Mutating a nanobody against a Caballeronia response regulator receiver protein

Target, the response regulator receiver protein from Caballeronia (possibly a single domain of it): MPGLWTDRLFDRVSPPVVVFIVDDDIAGAQALSTVLVIEGYRTTVVDGGQAAFETPAASTPHVVVLDIEMPECDGYAVPAAMRGSGRFGSTPIIAYTSLAEADVMERGKQAQIDAFCRKGTSIRPLLDLIEHVAPIIQGLTGEG

Starting nanobody, numbered sequentially along the chain: EVQLVESGGGLVQAGGSLRLSCVASGITISNTFLAWYRQPPGNERDWVATIYKDSTYYADSVKGRFTVSRDNAKNTLYLQMNSLEPEDTATYYCWDSKNRIWGQGTLVTVSS

A model of the two together, with the target as the first chain:
């Protein structure tokens, strides 16, 4: 699967799949949120990596879509801190960025980011990755 | 007003040590991503180290030589720099993720 950086298996989830969109470009993040909601996901838009840890949790998200072009992600501190947390320790992380995969893959894998999707004109690659890392329990459908 | 003020820079011989401080005022830094960056003369600002809660992260070029720490009671971020090399010569800045602000910088010069 293009953009998948890990061999780990992902637990099946009960719909609706909850996606955290972590990005300091709020307008872009809200546009992505709209598309994902239309596709049946429940989303939370979070303005930056700091805010992801401050968001009150009624529930842990099933997937984090993380823009790594934020200063908080220099040295990949945010994804590394997520892996060390109780809340996000095993949560799938998809890097969603304008950067080229070759420029981020080595350090992203070291920070235990699971997948990469480059920002572009088609949402299909991101949707395919979300379905892979947050597979729905057989026989259930997502409803928000 | 919200400020970050770095101090402790200066001239030091190669192999020496220096401790930088970043004092925050108008904000609390206890649960924020705090970072040190450095800008060598004529170059771009480079990431050095980050601290969040009890976890620390370092650029490969400083790993094992630099230690980042925080004193919440003094609202202060520190960078302990050991085994300094001429390549560490730069203006050092602290950065706070919660308010997205930078300090004014403190110059470190490492002579051979």
């Amino acid at each position: 699967m293009p953009g998948l950086w890990t061999d780990r298996l992902f637990d099946r989830v009960s719909p609706p799949v909850v996606v955290f969109i972590v990005d300091d470009d709020i307008a872009g993040a809200q546009a992505l949120s709209t598309v994902l909601v239309i596709e049946g996901y429940r989303t939370t838009v979070v303005d930056g990596g700091q805010a992801a840890f401050e968001t009150p949790a009624a529930s842990t998200p099933h997937v984090v879509v993380l823009d790594i072009e934020m200063p908080e992600c220099d040295g990949y501190a945010v994804p590394a801190a997520m892996r060390g947390s109780g809340r996000f320790g095993s949560t799938p992380i998809i890097a969603y960025t304008s950067l080229a995969e070759a420029d981020v893959m080595e350090r992203g894998k070291q920070a235990q980011i699971d997948a990469f999707c480059r920002k572009g004109t088609s949402i299909r690659p991101l949707l395919d990755l979300i379905e892979h890392v947050a597979p729905i329990i057989q026989g259930l459908t997502g409803e928000g | 007003e919200v400020q970050l003020v770095e101090s402790g820079g200066g001239l030091v011989q190669a192999g020496g040590s220096l401790r930088l401080s970043c004092v925050a005022s108008g904000i609390t830094i206890s649960n924020t991503f705090l970072a040190w960056y450095r800008q060598p003369p004529g170059n771009e600002r480079d990431w050095v180290a980050t601290i969040y809660k009890d976890s620390t992260y370092y650029a490969d070029s400083v790993k094992g030589r630099f230690t980042v720490s925080r004193d919440n009671a003094k609202n202060t971020l520190y960078l302990q720099m050991n085994s300094l090399e001429p390549e560490d010569t730069a203006t050092y800045y602290c950065w706070d993720s919660k308010n997205r602000i930078w300090g004014q910088g403190t110059l470190v010069t490492v002579s051979s």

All structures and outcomes here were computed predictions of the interface, and none came from an experiment.

Design 1. S97N changed a CDR3 serine that hydrogen-bonded to the target's Gln50 and lay against its Glu72. The result was a large predicted loss. The nanobody could no longer be placed reliably on the target, so the starting sequence remained the working design. Asparagine can also form hydrogen bonds, but its longer side chain may not have fitted the space that serine occupied.

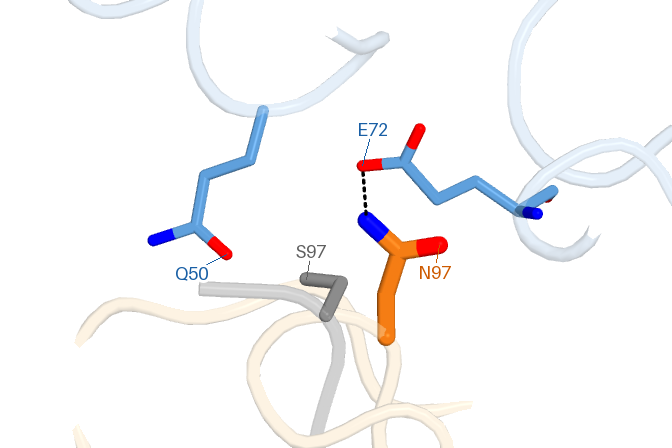
S97N beside target Gln50 and Glu72, with the old side chain in gray, the new one in orange and target residues in blue. Only one of the repeated predictions is pictured each time, with dashes for its possible hydrogen bonds; only those that persist from model to model count as bonds in the text.

Design 2. Y52Q replaced a CDR2 tyrosine that rested on Ala81, in a helix of the target. The modelled interaction became much weaker, no trustworthy complex emerged, and the mutation was dropped. A flexible, polar glutamine was probably a poor substitute for a flat ring covering an alanine methyl group.

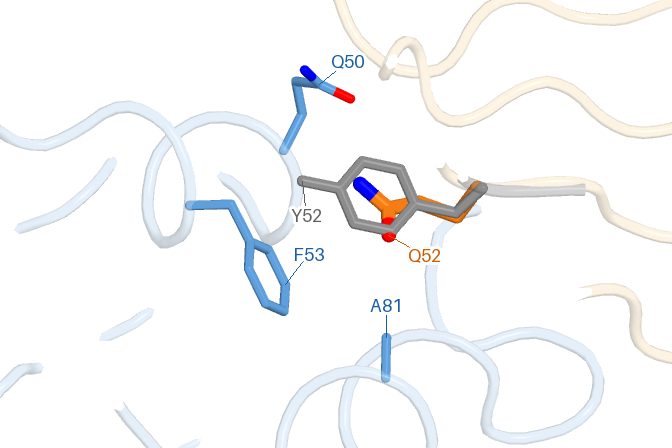
Y52Q overlaid on the earlier design's pose, near target Gln50, Phe53 and Ala81.

Design 3. N31V/Y52D combined a change at Asn31 in CDR1, which made a backbone hydrogen bond with target Gln50, with another replacement of the tyrosine over target Ala81. Predicted binding was sharply reduced. The binding geometry was uncertain, and neither mutation was kept. A short, charged aspartate seemed ill suited to a nonpolar contact, although the effect of the valine could not be separated from it.

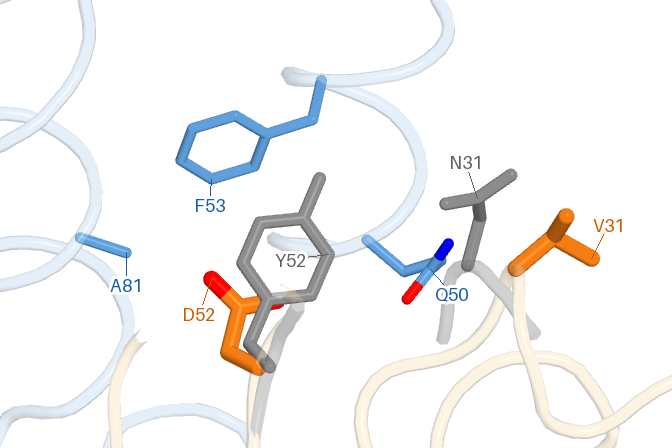
N31V/Y52D overlaid on the earlier design's pose, with target Gln50, Phe53 and Ala81.

Design 4. Y57W exchanged the CDR2 tyrosine that lay across the target's helical Ala77 and Ala80. This gave a predicted gain and became the working design. Trp57 kept both contacts and also reached target Ala81. Alanines leave a low, nonpolar patch on a helix, and the broader indole ring probably covered more of it.

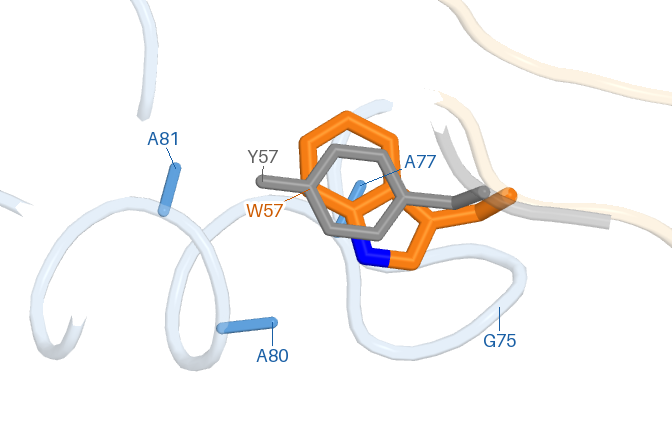
Y57W with target Gly75, Ala77, Ala80 and Ala81.

Design 5. Y52F/S97N, built on the Trp57 background, removed the hydroxyl from the ring touching target Ala81 and replaced the serine bonded to target Gln50. A large predicted loss followed. The complex could not be modelled with confidence, and the pair was discarded. S97N had been damaging alone and might have accounted for the whole result, so little could be concluded about Phe52.

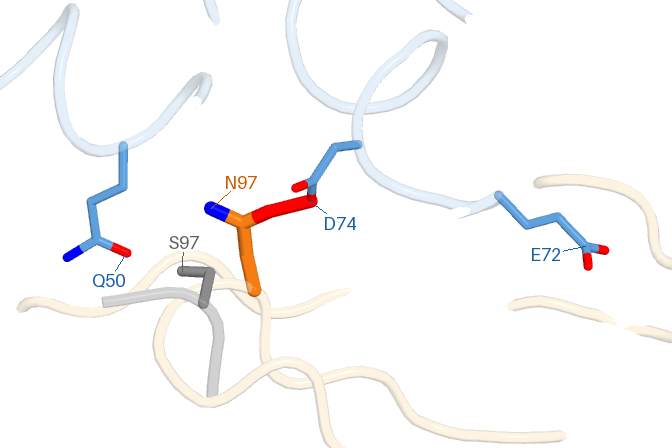
The S97N mutation with target Gln50, Glu72 and Asp74.

Design 6. Y52P put proline in place of the CDR2 tyrosine in contact with target Ala81. The modelled interaction was far weaker, with no dependable placement, and the working design stood. As with glutamine, losing the aromatic surface was a plausible cause. Proline also restricts the backbone and may have distorted the loop.

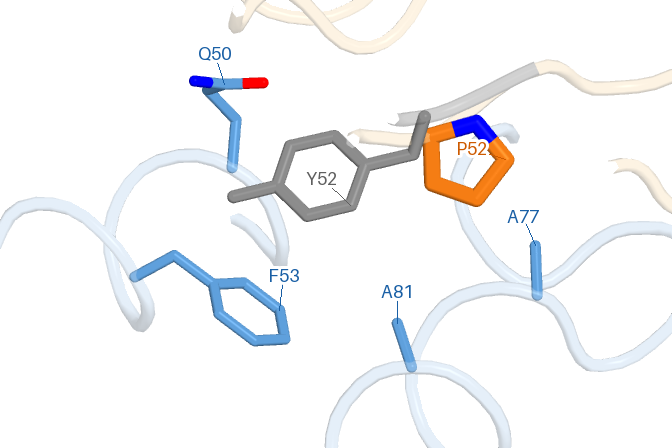
Y52P overlaid on the earlier design's pose, with target Gln50, Phe53, Ala77 and Ala81.

Design 7. F33L altered a CDR1 phenylalanine that nestled among the target's Gln50, Phe53, Ala77, Val78 and Ala81 and made a backbone hydrogen bond with that glutamine. Predicted binding fell steeply. No convincing arrangement of the two proteins was found, and Phe33 was retained. Leucine is hydrophobic too, but it is smaller and branched, and it probably could not fill this largely nonpolar hollow as the flat ring did.

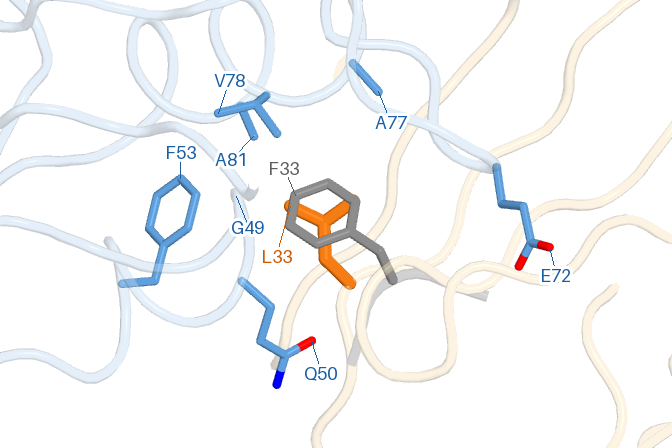
F33L among target Gln50, Phe53, Glu72, Ala77, Val78 and Ala81.

Design 8. F33Y added a hydroxyl to the same ring, in the hollow lined by target Phe53, Ala77, Val78 and Ala81. The outcome was a large predicted loss, with the nanobody's position left unresolved, and the mutation was not carried forward. The hydroxyl may have been crowded or buried without a partner. Taken with the leucine result, this suggested a site closely matched to phenylalanine in both shape and polarity.

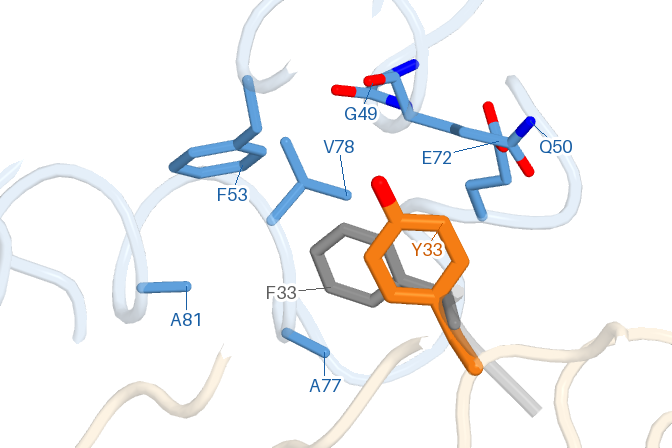
F33Y among target Gln50, Phe53, Glu72, Ala77, Val78 and Ala81.

Design 9. F33L/R100V paired the leucine in that hollow with a change at Arg100 in CDR3. The arginine had formed salt bridges with target Asp47 and Glu72, and it also lay against Asp47 and hydrogen-bonded to its backbone. Predicted binding was greatly reduced. There was no reliable complex to inspect, and both mutations were dropped. Valine cannot pair with acidic residues, but F33L alone had already caused a large loss, so the cost of removing the charge stayed unknown.

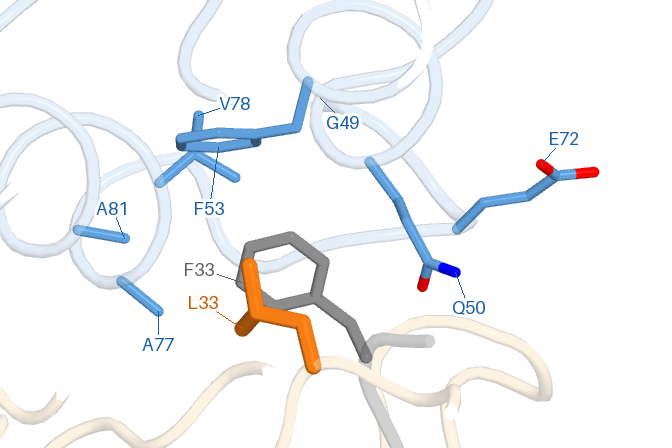
The F33L mutation with target Gln50, Phe53, Glu72, Ala77, Val78 and Ala81.

Design 10. F33L/Y52F changed two nanobody rings that both touched target Ala81, the first also sitting against Gln50, Phe53, Ala77 and Val78. The modelled interaction again became much weaker, the docking was uncertain, and the working design stayed as it was. Phe52 did not rescue Leu33. Because it had appeared only alongside mutations that were harmful alone, the importance of the Tyr52 hydroxyl was unsettled.

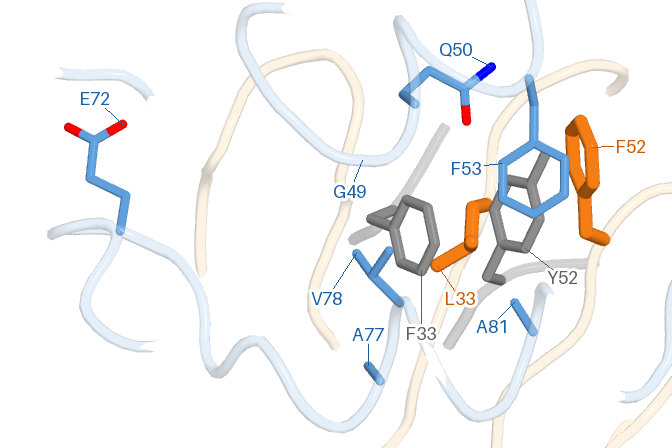
F33L/Y52F with target Gln50, Phe53, Ala77, Val78 and Ala81.

Design 11. T32I/K98R replaced Thr32 in CDR1, which hydrogen-bonded to target Gln50, and Lys98 in CDR3, which leaned on that glutamine and formed a salt bridge with target Glu54. Predicted binding improved, and both mutations joined Trp57 in the working design. Ile32 pressed against Gln50 without the hydrogen bond, while Arg98 kept the Glu54 salt bridge but no longer touched Gln50. Elsewhere in the nanobody, Phe33 gained contact with target Glu72 and Ser97 settled against Gln50. Arg100 gave up its hydrogen bond and salt bridge to target Asp47 and paired with target Asp24 instead. The gain could have come from closer packing around Gln50, from arginine's broader charged group, or from both, since neither mutation was tested alone.

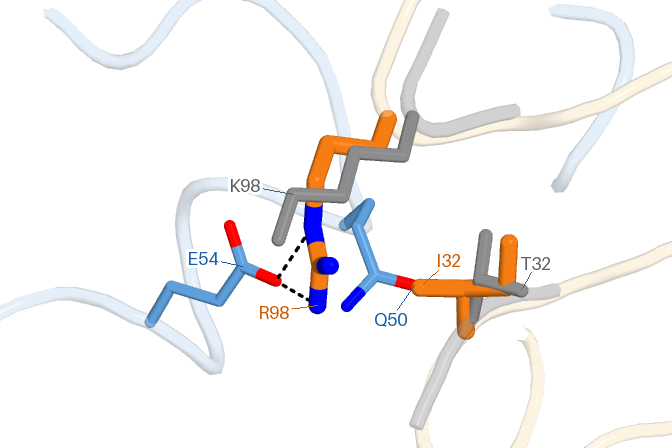
T32I/K98R with target Gln50 and Glu54.

Design 12. R98Y substituted tyrosine for the new arginine, which was paired with Glu54 on a target helix. This produced a large predicted loss and no credible binding mode, so Arg98 stayed. Lysine and arginine had both supported the salt bridge, whereas neutral tyrosine could not. The positive charge therefore seemed important, although the ring's bulk may also have interfered.

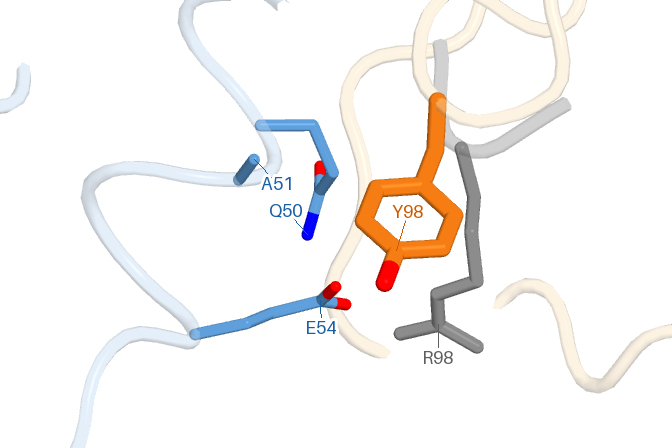
R98Y overlaid on the earlier design's pose, with target Gln50, Ala51 and Glu54.

Design 13. Y52R/S97F replaced the tyrosine on target Ala81 and the serine that touched and hydrogen-bonded to target Gln50. The modelled interaction was much weaker, and the pair was set aside. Here the new contacts could be read. Arg52 hydrogen-bonded to Gln50 and lay against target Phe53, Phe97 rested on target Pro71 and Glu72, and Arg98 touched Gln50. However, the backbone hydrogen bond between Phe33 and Gln50 disappeared. The nanobody's framework Tyr37 also lost its hydrogen bond to the Pro71 backbone and its packing against target Asp74. The new side chains may have pushed the nanobody off these anchors, though neither could be blamed individually.

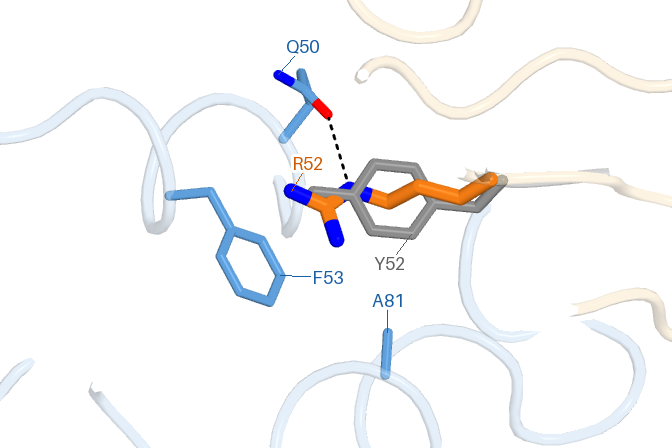
The Y52R mutation with target Gln50, Phe53 and Ala81.

Design 14. T50A shortened the nanobody's Thr50, a CDR2 residue that only grazed target Asp74 and Ala77. Predicted binding dropped markedly, the complex became uncertain, and the threonine was kept. Such light contacts did not explain the size of the loss. Thr50 may have helped support the surrounding binding surface.

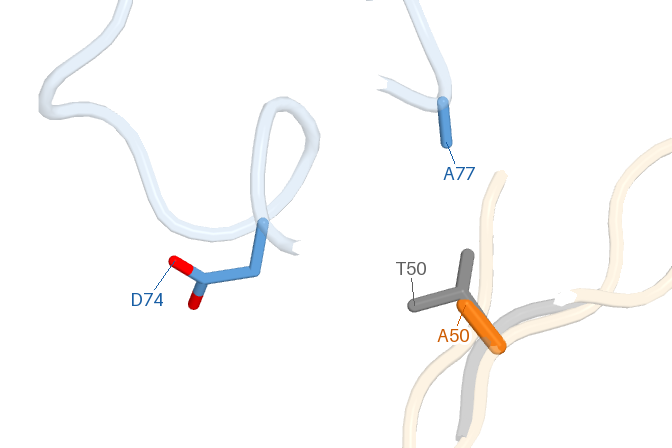
T50A overlaid on the earlier design's pose, with target Asp74 and Ala77.

Design 15. R100K changed the CDR3 arginine that now lay against target Asp24 and formed salt bridges with Asp24 and Glu72. The modelled interaction grew stronger, and this became the working design. Lys100 kept the Glu72 salt bridge and left Asp24 for Asp47, in a target loop, restoring the packing, salt bridge and backbone hydrogen bond seen at the start. Lysine's compact charged tip probably fitted better between Asp47 and Glu72 in this background.

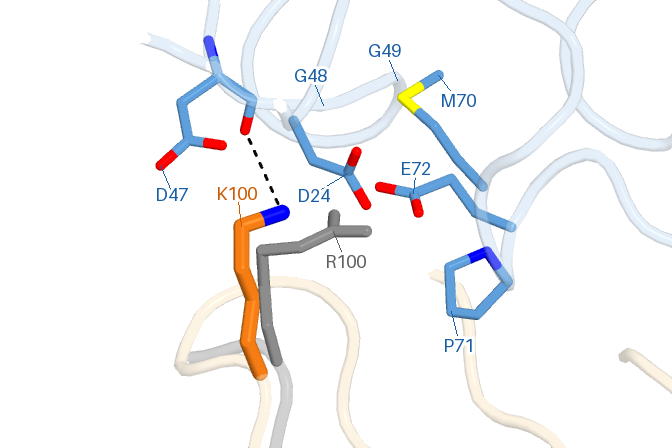
R100K with target Asp24, Asp47, Gly48, Pro71 and Glu72.

The best design overall was design 15, carrying T32I/Y57W/K98R/R100K. It showed a large predicted gain over the starting nanobody, although confidence in its modelled interface was only moderate.

Final sequence: EVQLVESGGGLVQAGGSLRLSCVASGITISNIFLAWYRQPPGNERDWVATIYKDSTWYADSVKGRFTVSRDNAKNTLYLQMNSLEPEDTATYYCWDSRNKIWGQGTLVTVSS

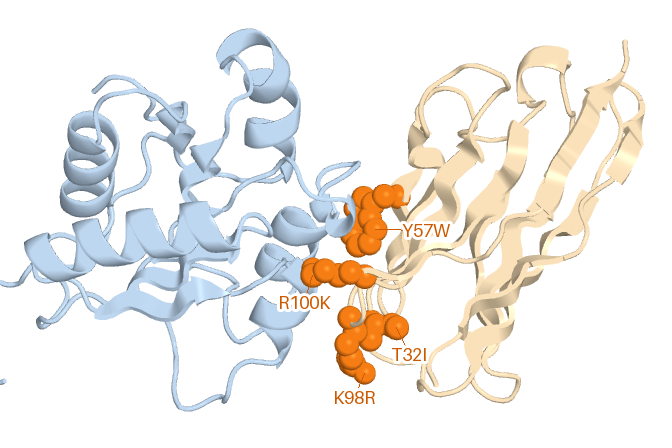
The whole final complex, with the target in pale blue, the nanobody in pale orange and the side chains that differ from the start as orange spheres.

Against this target, the predictions favored aromatic cover for the nonpolar helical surface. Phe33 filled the hollow by target Phe53, Ala77, Val78 and Ala81, Tyr52 covered Ala81, and Trp57 lay across Ala77 and Ala80, though its extra contact with Ala81 was absent from the final model. They also favored positive charges facing the target's acidic residues, with Arg98 at Glu54 and Lys100 between Asp47 and Glu72.

Target Gln50 was a hub, held by backbone hydrogen bonds with the nanobody's Asn31 and Phe33, by packing from Ile32 and by the small, polar Ser97. The nanobody's Tyr37, Trp47 and Trp95 together covered target Pro71, Glu72, Asp74 and Gly75, but they were never varied. The predictions argued against leucine or tyrosine at nanobody position 33, nonaromatic residues at 52, larger side chains at 97, a neutral ring at 98, and trimming Thr50 to alanine, however minor its contacts looked.